# Minibinder interface review: Helicase XPB/Ssl2 N-terminal domain-containing protein

The target was the Helicase XPB/Ssl2 N-terminal domain-containing protein from Streptomycetaceae.

Target sequence: MPHSSQPHPVHATDQSSLDGLAPAETLLLDAFAERTGDRVWSLTSASLLAAVDAGRDLAELRHHLDANTAAPLPQTITTLPADAARRVGQVRDTGPVHLIGCADPAVAALLATDRRTRTHCTRLGERHLAVPLDKLPAFRRSALAQGYPVS

Starting binder: GDAARRRRRRLRRLLKNLDDDDDDDDDAPPIVHFGNAALMPTKDGRVYFAFPDDDDDDDDDDRTLVIELFPSRRAARRALRRFVRADDDDD

The two are predicted to dock like this:
């Protein structure tokens, strides 16, 4: 009884190759935009900011487009990323601080402007100073040297 | 709606400018601004076509920029020409 051999397997995935698109470019656009077609992406403020939240840099997109064109990018391309970029870094968690209250606003002003203490604190409102945890010892020493022990 | 109609009219004007652009071989065809849309030839002969798709002026929060990448200027001309023709036929 003869047995026939199977031919080599057929790989269907090659039919989905995208001629004319570099894989790195597709991955870049996918990171910053929603792919809505084989060669079509939809870029929104939300998609750009989500990429930033995932750790990407909006400059990656700009550098890619700049490198591929011979002329400056038009406002059509640059406006939405630029608007998104202005939102990046506007709100930062600066970490824990001691909130230091001064009974007299003049003391808060003095400690915030004197060269020995101003590098260790930031004035908040009229009567408070924010002192980063890692700078509190230096702030205490400098404030004491100016006659204001921190209790 | 009306924003889609404005976009299609701008695409028709862009297509006309793209056809006039076949002189040549300056390998750096100009970026064509056309209202809110732009064609951006790349150094390797491809074309990015970018246009806003936020037609209702409803808000800055929902702005969408659609980017389509064509493998050549000729492919971009053909696609845009077909789009304009289909729009006129209202099929």
């Amino acid at each position: 009884m003869p047995h026939s051999s199977q031919p080599h397997p057929v790989h269907a995935t090659d039919q989905s190759s995208l001629d004319g698109l570099a894989p790195a470019e597709t991955l870049l656009l996918d990171a910053f935009a929603e792919r809505t077609g084989d060669r079509v992406w939809s870029l929104t403020s939300a998609s750009l900011l989500a990429a930033v939240d995932a750790g990407r840099d909006l400059a990656e997109l700009r550098h890619h487009l700049d490198a591929n064109t011979a002329a400056p990018l038009p406002q059509t391309i640059t406006t939405l990323p630029a608007d998104a970029a202005r939102r990046v870094g506007q709100v930062r968690d600066t970490g824990p601080v001691h909130l230091i209250g001064c009974a007299d606003p003049a003391v808060a002003a003095l400690l915030a402007t004197d060269r020995r203490t101003r590098t260790h604190c930031t004035r908040l409102g009229e009567r408070h100073l924010a002192v980063p945890l890692d700078k509190l010892p230096a702030f205490r020493r400098s404030a004491l040297a100016q006659g204001y022990p921190v209790s | 709606g009306d924003a889609a109609r404005r976009r299609r009219r701008r695409l028709r004007r862009l297509l006309k400018n793209l056809d006039d652009d076949d002189d040549d071989d300056d390998d750096a065809p100009p970026i064509v601004h056309f209202g809110n849309a732009a064609l951006m030839p790349t150094k390797d002969g491809r074309v990015y076509f970018a246009f806003p798709d936020d037609d209702d002026d409803d808000d800055d929060d929902d702005r969408t920029l659609v980017i389509e990448l064509f493998p050549s200027r000729r492919a971009a001309r053909r696609a845009l020409r077909r789009f304009v023709r289909a729009d006129d036929d209202d099929d």

Every structure and binding effect described here was predicted by computer, and none was measured.

## The third strand and the preceding loop

Trial 1 paired Y48H with F51I, and our model estimated that the swaps diminished binding. Binder Y48 had hydrogen-bonded to target E25 and H64 and rested against target L65, whereas the shorter histidine kept only the bond to E25. F51I removed a faint contact with target T76. The pose also shifted, costing contacts with target P74 and a salt bridge to D83. Tyrosine's reach may have mattered, although neither swap was tested alone.

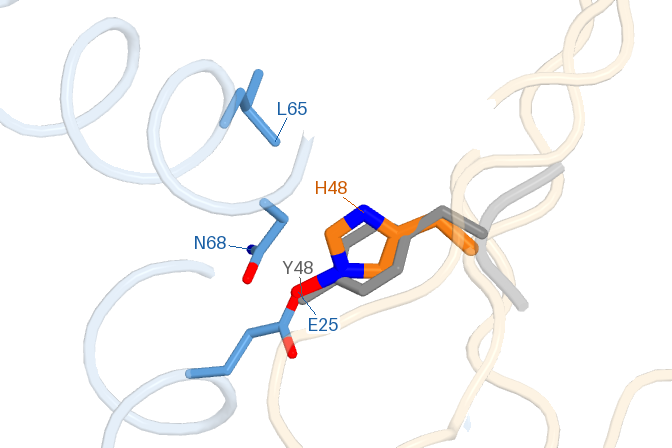
Y48H near target E25, L65 and N68, with the old binder laid onto the new pose; close-ups show the old side chain in gray, the new one in orange and target residues in blue. Dashes in these pictures mark polar contacts in a single prediction; some don't hold up in repeat predictions, and the text doesn't count them.

In the K43T and T64L variant of trial 2, predicted recognition of the target was far poorer. Binder K43 had hydrogen-bonded to the backbone of target A67 and N68 and lain along N68 and T69. Binder T64 had sat against target S42 and T44, small polar neighbors that may suit threonine better than leucine. The variant could not be placed reliably, so the cause stayed open and the starting design remained the incumbent.

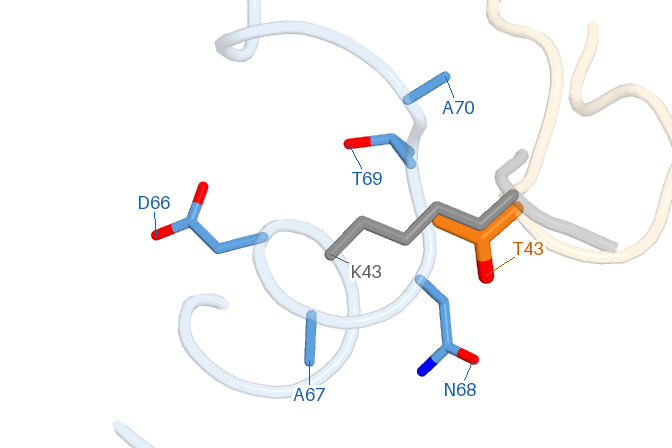
K43T beside target D66, A67, N68, T69 and A70.

## The outer edges of the sheet

Trial 3 introduced I31V and L69I, which were judged likely to benefit binding relative to the incumbent. Binder I69 kept the leucine's contact with target L21 and its backbone pairing with R39, while adding a contact with W41 and further backbone bonding to R39. The smaller binder V31 still touched target P74 but no longer A71 in this model. Isoleucine branches near the backbone and suits strands, so position 69 was a plausible source of the gain. Both swaps were carried forward.

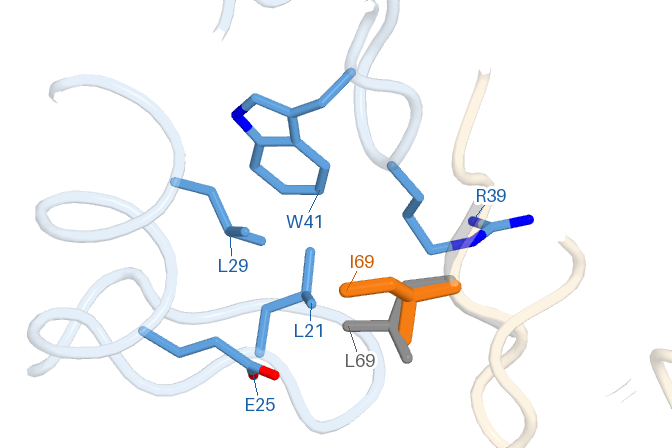
L69I among target L21, E25, L29, R39 and W41.

For trial 4, our model estimated that H33E with A79S left binding about the same. The glutamate retained the histidine's contact with target P74 and accepted hydrogen bonds from the backbone of Q75 and T76, but binder N36 lost its bond to T76. These changes may have canceled out. Binder position 79 had no consistent target contact as either residue, and the incumbent stayed.

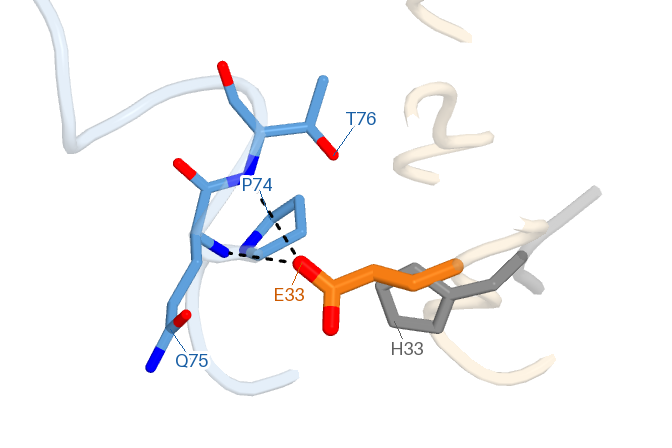
H33E next to target P74, Q75 and T76.

## The hydrophobic center and its rim

In trial 5's K43N and L65W variant, predicted recognition was poorer. Binder N43 preserved the backbone bonds to target A67 and N68 but lost the lysine's packing along N68, T69 and A70. Binder L65 had nestled among target L43, T76 and I77. Tryptophan kept the backbone pairing with L43 but traded packing there for contact with L80, perhaps because its ring fit that space poorly. Binder P41 gained a backbone bond to target A70 and binder N36 lost its bond to T76. Neither swap was kept.

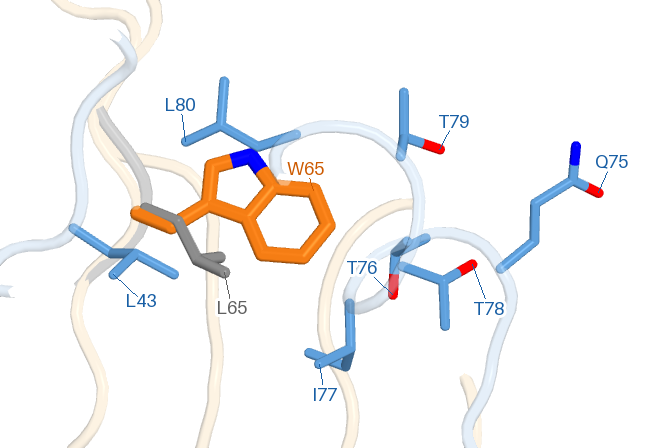
L65W with target L43 and the stretch from Q75 to L80.

Trial 6 combined M40S and A50S, a pair likely to be neutral for binding. Binder M40 had spread across target T69, L73, P74 and I77, a patch that serine only grazed. Binder S50 added target T76 to the alanine's contact with I77. Elsewhere, binder P41 bonded to target A70, and binder Y48 gained target N68 and T69 while losing its bond to H64. Such readjustments may have offset the missing methionine, but the incumbent stood.

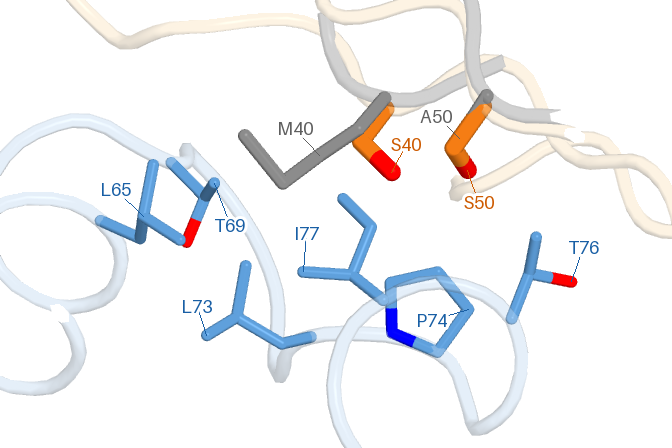
M40S and A50S against target L65, T69, L73, P74, T76 and I77.

## The fourth strand and its neighbors

Our model estimated that R63L with I67A, in trial 7, sharply diminished binding. Binder R63 had formed a salt bridge with target D83, while binder I67 had paired with the backbone of target W41 and leaned on L43. Leucine cannot make that salt bridge, and alanine offers little hydrophobic surface. No dependable pose emerged to show which loss counted, and the variant was dropped.

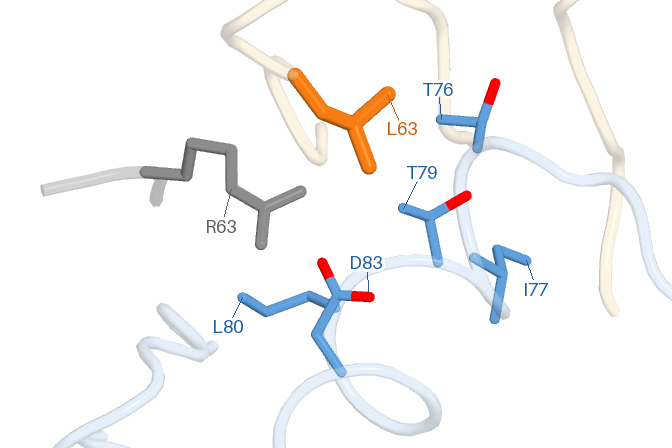
R63L near target T76, I77, T79, L80 and D83, with the variant laid onto the earlier design's pose.

In trial 8's P41A and R63N variant, predicted recognition was essentially intact. Binder N63 gave up the salt bridge and merely brushed target L43, T44, S45 and L80. Binder A41, like the proline, lay loosely by target N68 and T69, and binder P30 picked up target A71. The bridge to D83 thus appeared dispensable, which cast suspicion on I67A in trial 7. The incumbent was retained.

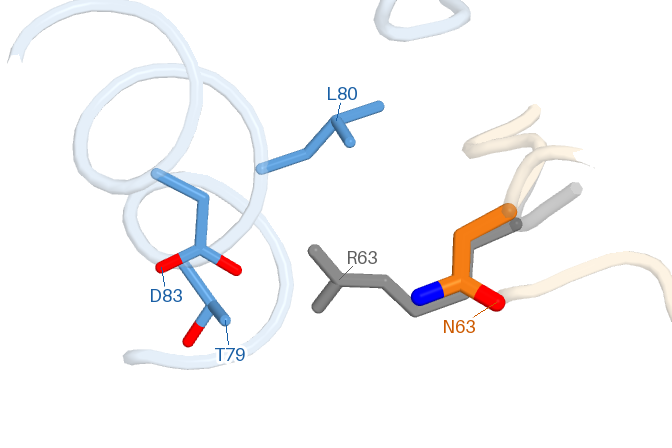
R63N beside target T79, L80 and D83.

Trial 9 brought L65Y and I67V, which were expected to be highly detrimental to binding. Both binder positions kept their backbone pairing, yet both lost side-chain contact with target L43. The tyrosine also left target I77 and reached toward L80, and binder N36 lost its bond to T76. Strand pairing apparently was not enough without well-fitted aliphatic side chains, so the incumbent stayed.

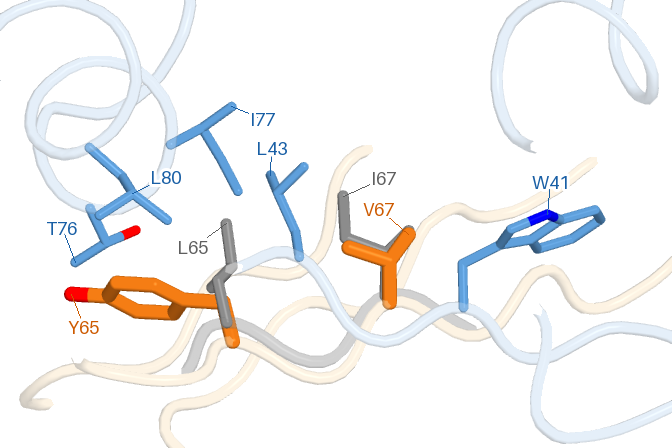
L65Y and I67V with target W41, L43, T76, I77 and L80.

In trial 10, our model estimated that E68W with I69F greatly diminished binding. Binder W68 touched target V40, as the glutamate had. Binder F69 kept target L21 and W41 and added L29, but lost the isoleucine's additional bonding to R39. Farther away, binder Y48 lost its bonds to target E25 and H64, and binder V31 left target P74. The bulky rings may have displaced the sheet, and they were not adopted.

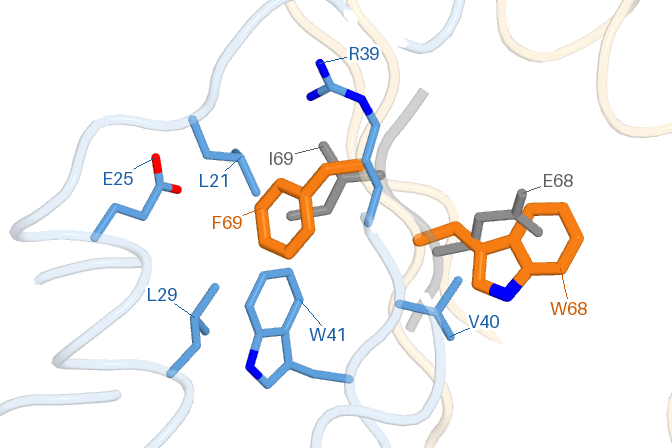
I69F and E68W with target L21, E25, L29, R39, V40 and W41.

## The second and third strands and the flanking loops

In the M40H and I69L variant of trial 11, predicted recognition was far poorer. No trustworthy pose was found, and the incumbent stayed. I69L only restored the starting residue, which had supported a pose, so the histidine was the likelier problem. Since serine had been tolerated at binder position 40 alongside A50S, a rigid polar ring crowding target L73, P74 and I77 seemed a better explanation than the loss of methionine itself.

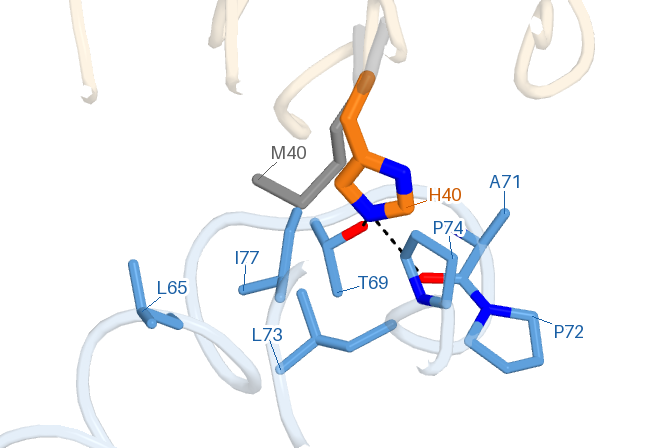
M40H among target L65, T69, A71, P72, L73, P74 and I77.

Trial 12 joined R63A to P71W, a combination likely to be neutral for binding. Binder A63 gave up the bridge to target D83, again at no evident net cost. Binder W71 added target G20 to the proline's contacts with D19 and R39, and binder P41 bonded to target A70. The extra contacts brought no net predicted gain, and the incumbent remained.

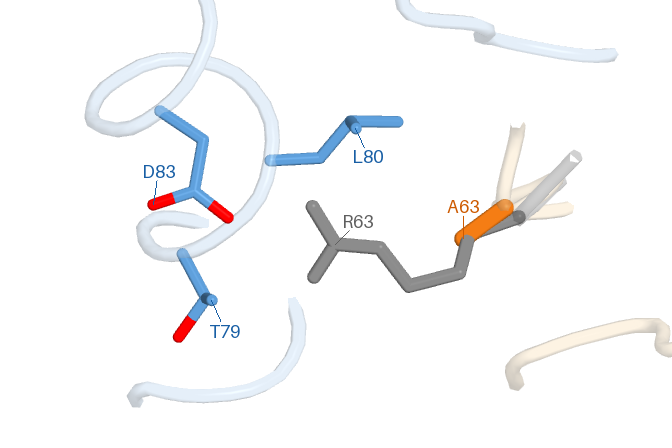
R63A beside target T79, L80 and D83.

Our model estimated that trial 13's swaps, A37L and P52L, boosted binding. Like the residues they replaced, both leucines only skimmed target T76, with binder L52 also brushing L80, so direct contacts did not explain the result. Nearby, binder H33 and the G35 backbone formed hydrogen bonds to target T76 in place of the bond from binder N36, and binder P41 paired with target A70. The swaps may have reseated the sheet. Both entered the new incumbent.

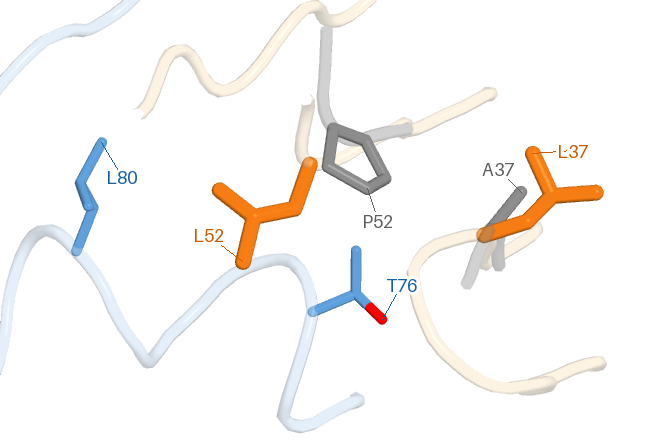
P52L and A37L near target T76 and L80.

In trial 14's R46Y and Y48K variant, predicted recognition was far poorer. Binder R46 had formed a salt bridge with target E25 and a hydrogen bond to the G20 backbone, while binder Y48 had engaged target E25, H64 and L65. Neither replacement held a lasting contact, even though lysine offered a positive charge. The bonds from binder H33 and G35 to target T76 also disappeared. E25 seemed to need well-placed partners, and the incumbent kept them.

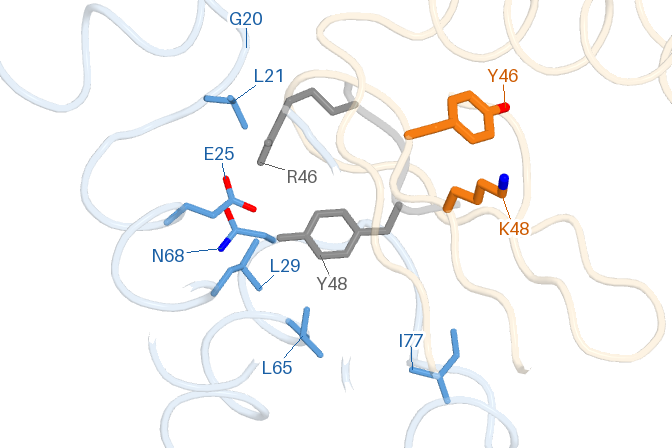
Y48K and R46Y with target G20, L21, E25, L29, L65, N68 and I77.

## The loop and strand contacts on either side of the center

Trial 15 paired K43L with E68D, and these swaps were likely neutral for binding. Binder L43 lost the lysine's bond to target A67 but kept the backbone pairing with N68 and the packing along N68, T69 and A70. That suggested nonpolar length could serve there without a charge. Binder D68 stayed on target V40 and formed a salt bridge with R39, while binder P41 lost target A70. The incumbent was unchanged.

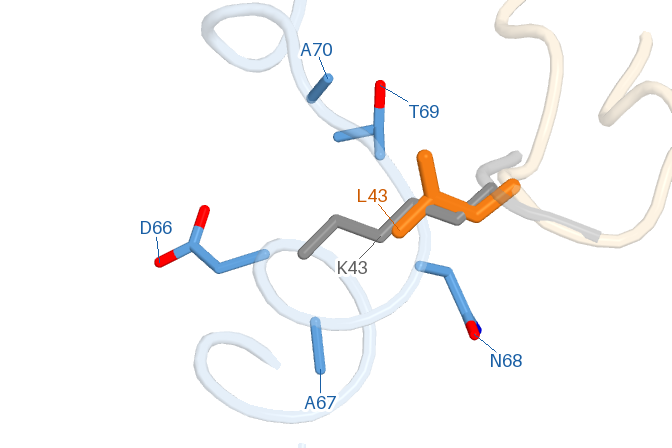
K43L beside target D66, A67, N68, T69 and A70.

For trial 16, our model estimated that H33Y with L65F strongly diminished binding. Binder Y33 still touched target P74 but lost the histidine's hydrogen bonds to T76. Binder F65 retained target L43 and I77 but left T76, as did binder G35 and A38. Like the other aromatics tried at position 65, phenylalanine reproduced only part of leucine's fit, although H33Y could have shared the blame. Neither swap was kept.

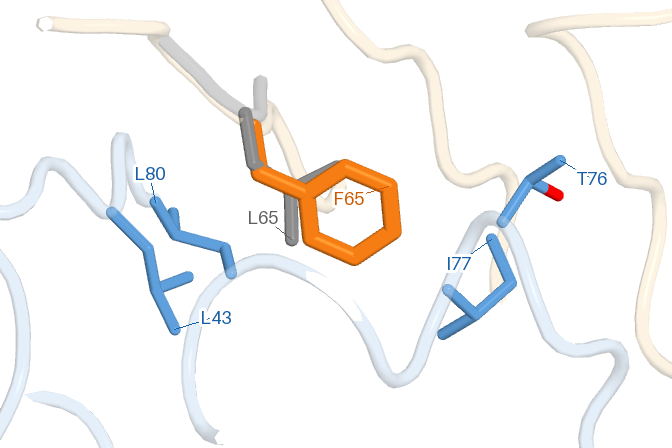
L65F with target L43, T76, I77 and L80.

## What the target asks of a binder

The best design came from trial 13 and carried I31V, A37L, P52L and L69I. Its interface was modeled with confidence, and its predicted binding was far better than that of the start.

Final binder: GDAARRRRRRLRRLLKNLDDDDDDDDDAPPVVHFGNLALMPTKDGRVYFAFLDDDDDDDDDDRTLVIEIFPSRRAARRALRRFVRADDDDD

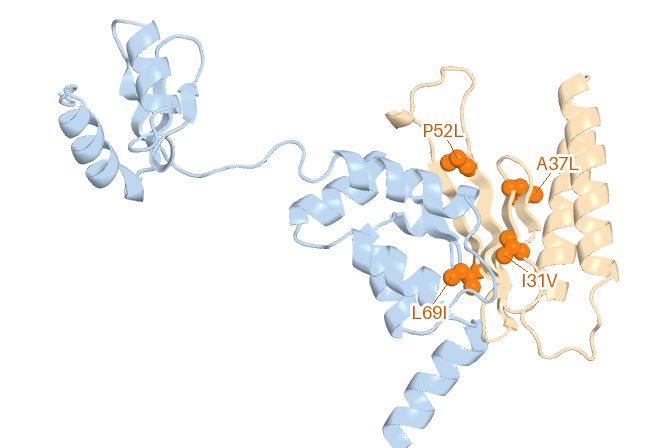
The whole final complex, with the target in pale blue, the binder in pale orange and side chains that differ from the start as orange spheres.

The predictions favored a binder strand whose positions 65, 67 and 69 paired with the backbone of target L43, W41 and R39, carrying leucine, isoleucine and isoleucine respectively. They also favored binder R46 and Y48 around target E25, hydrogen-bonding partners for target T76 such as binder H33 and the G35 backbone, and leucines at binder positions 37 and 52, taken together. Lysine or leucine served at binder position 43, methionine or serine at 40, and the salt bridge from 63 appeared optional.

Because every swap had a partner, the cautions remained inferences. The predictions argued against aromatic rings at binder positions 65 and 69, smaller side chains at 67, histidine at 40, and disturbing the arginine and tyrosine that held target E25.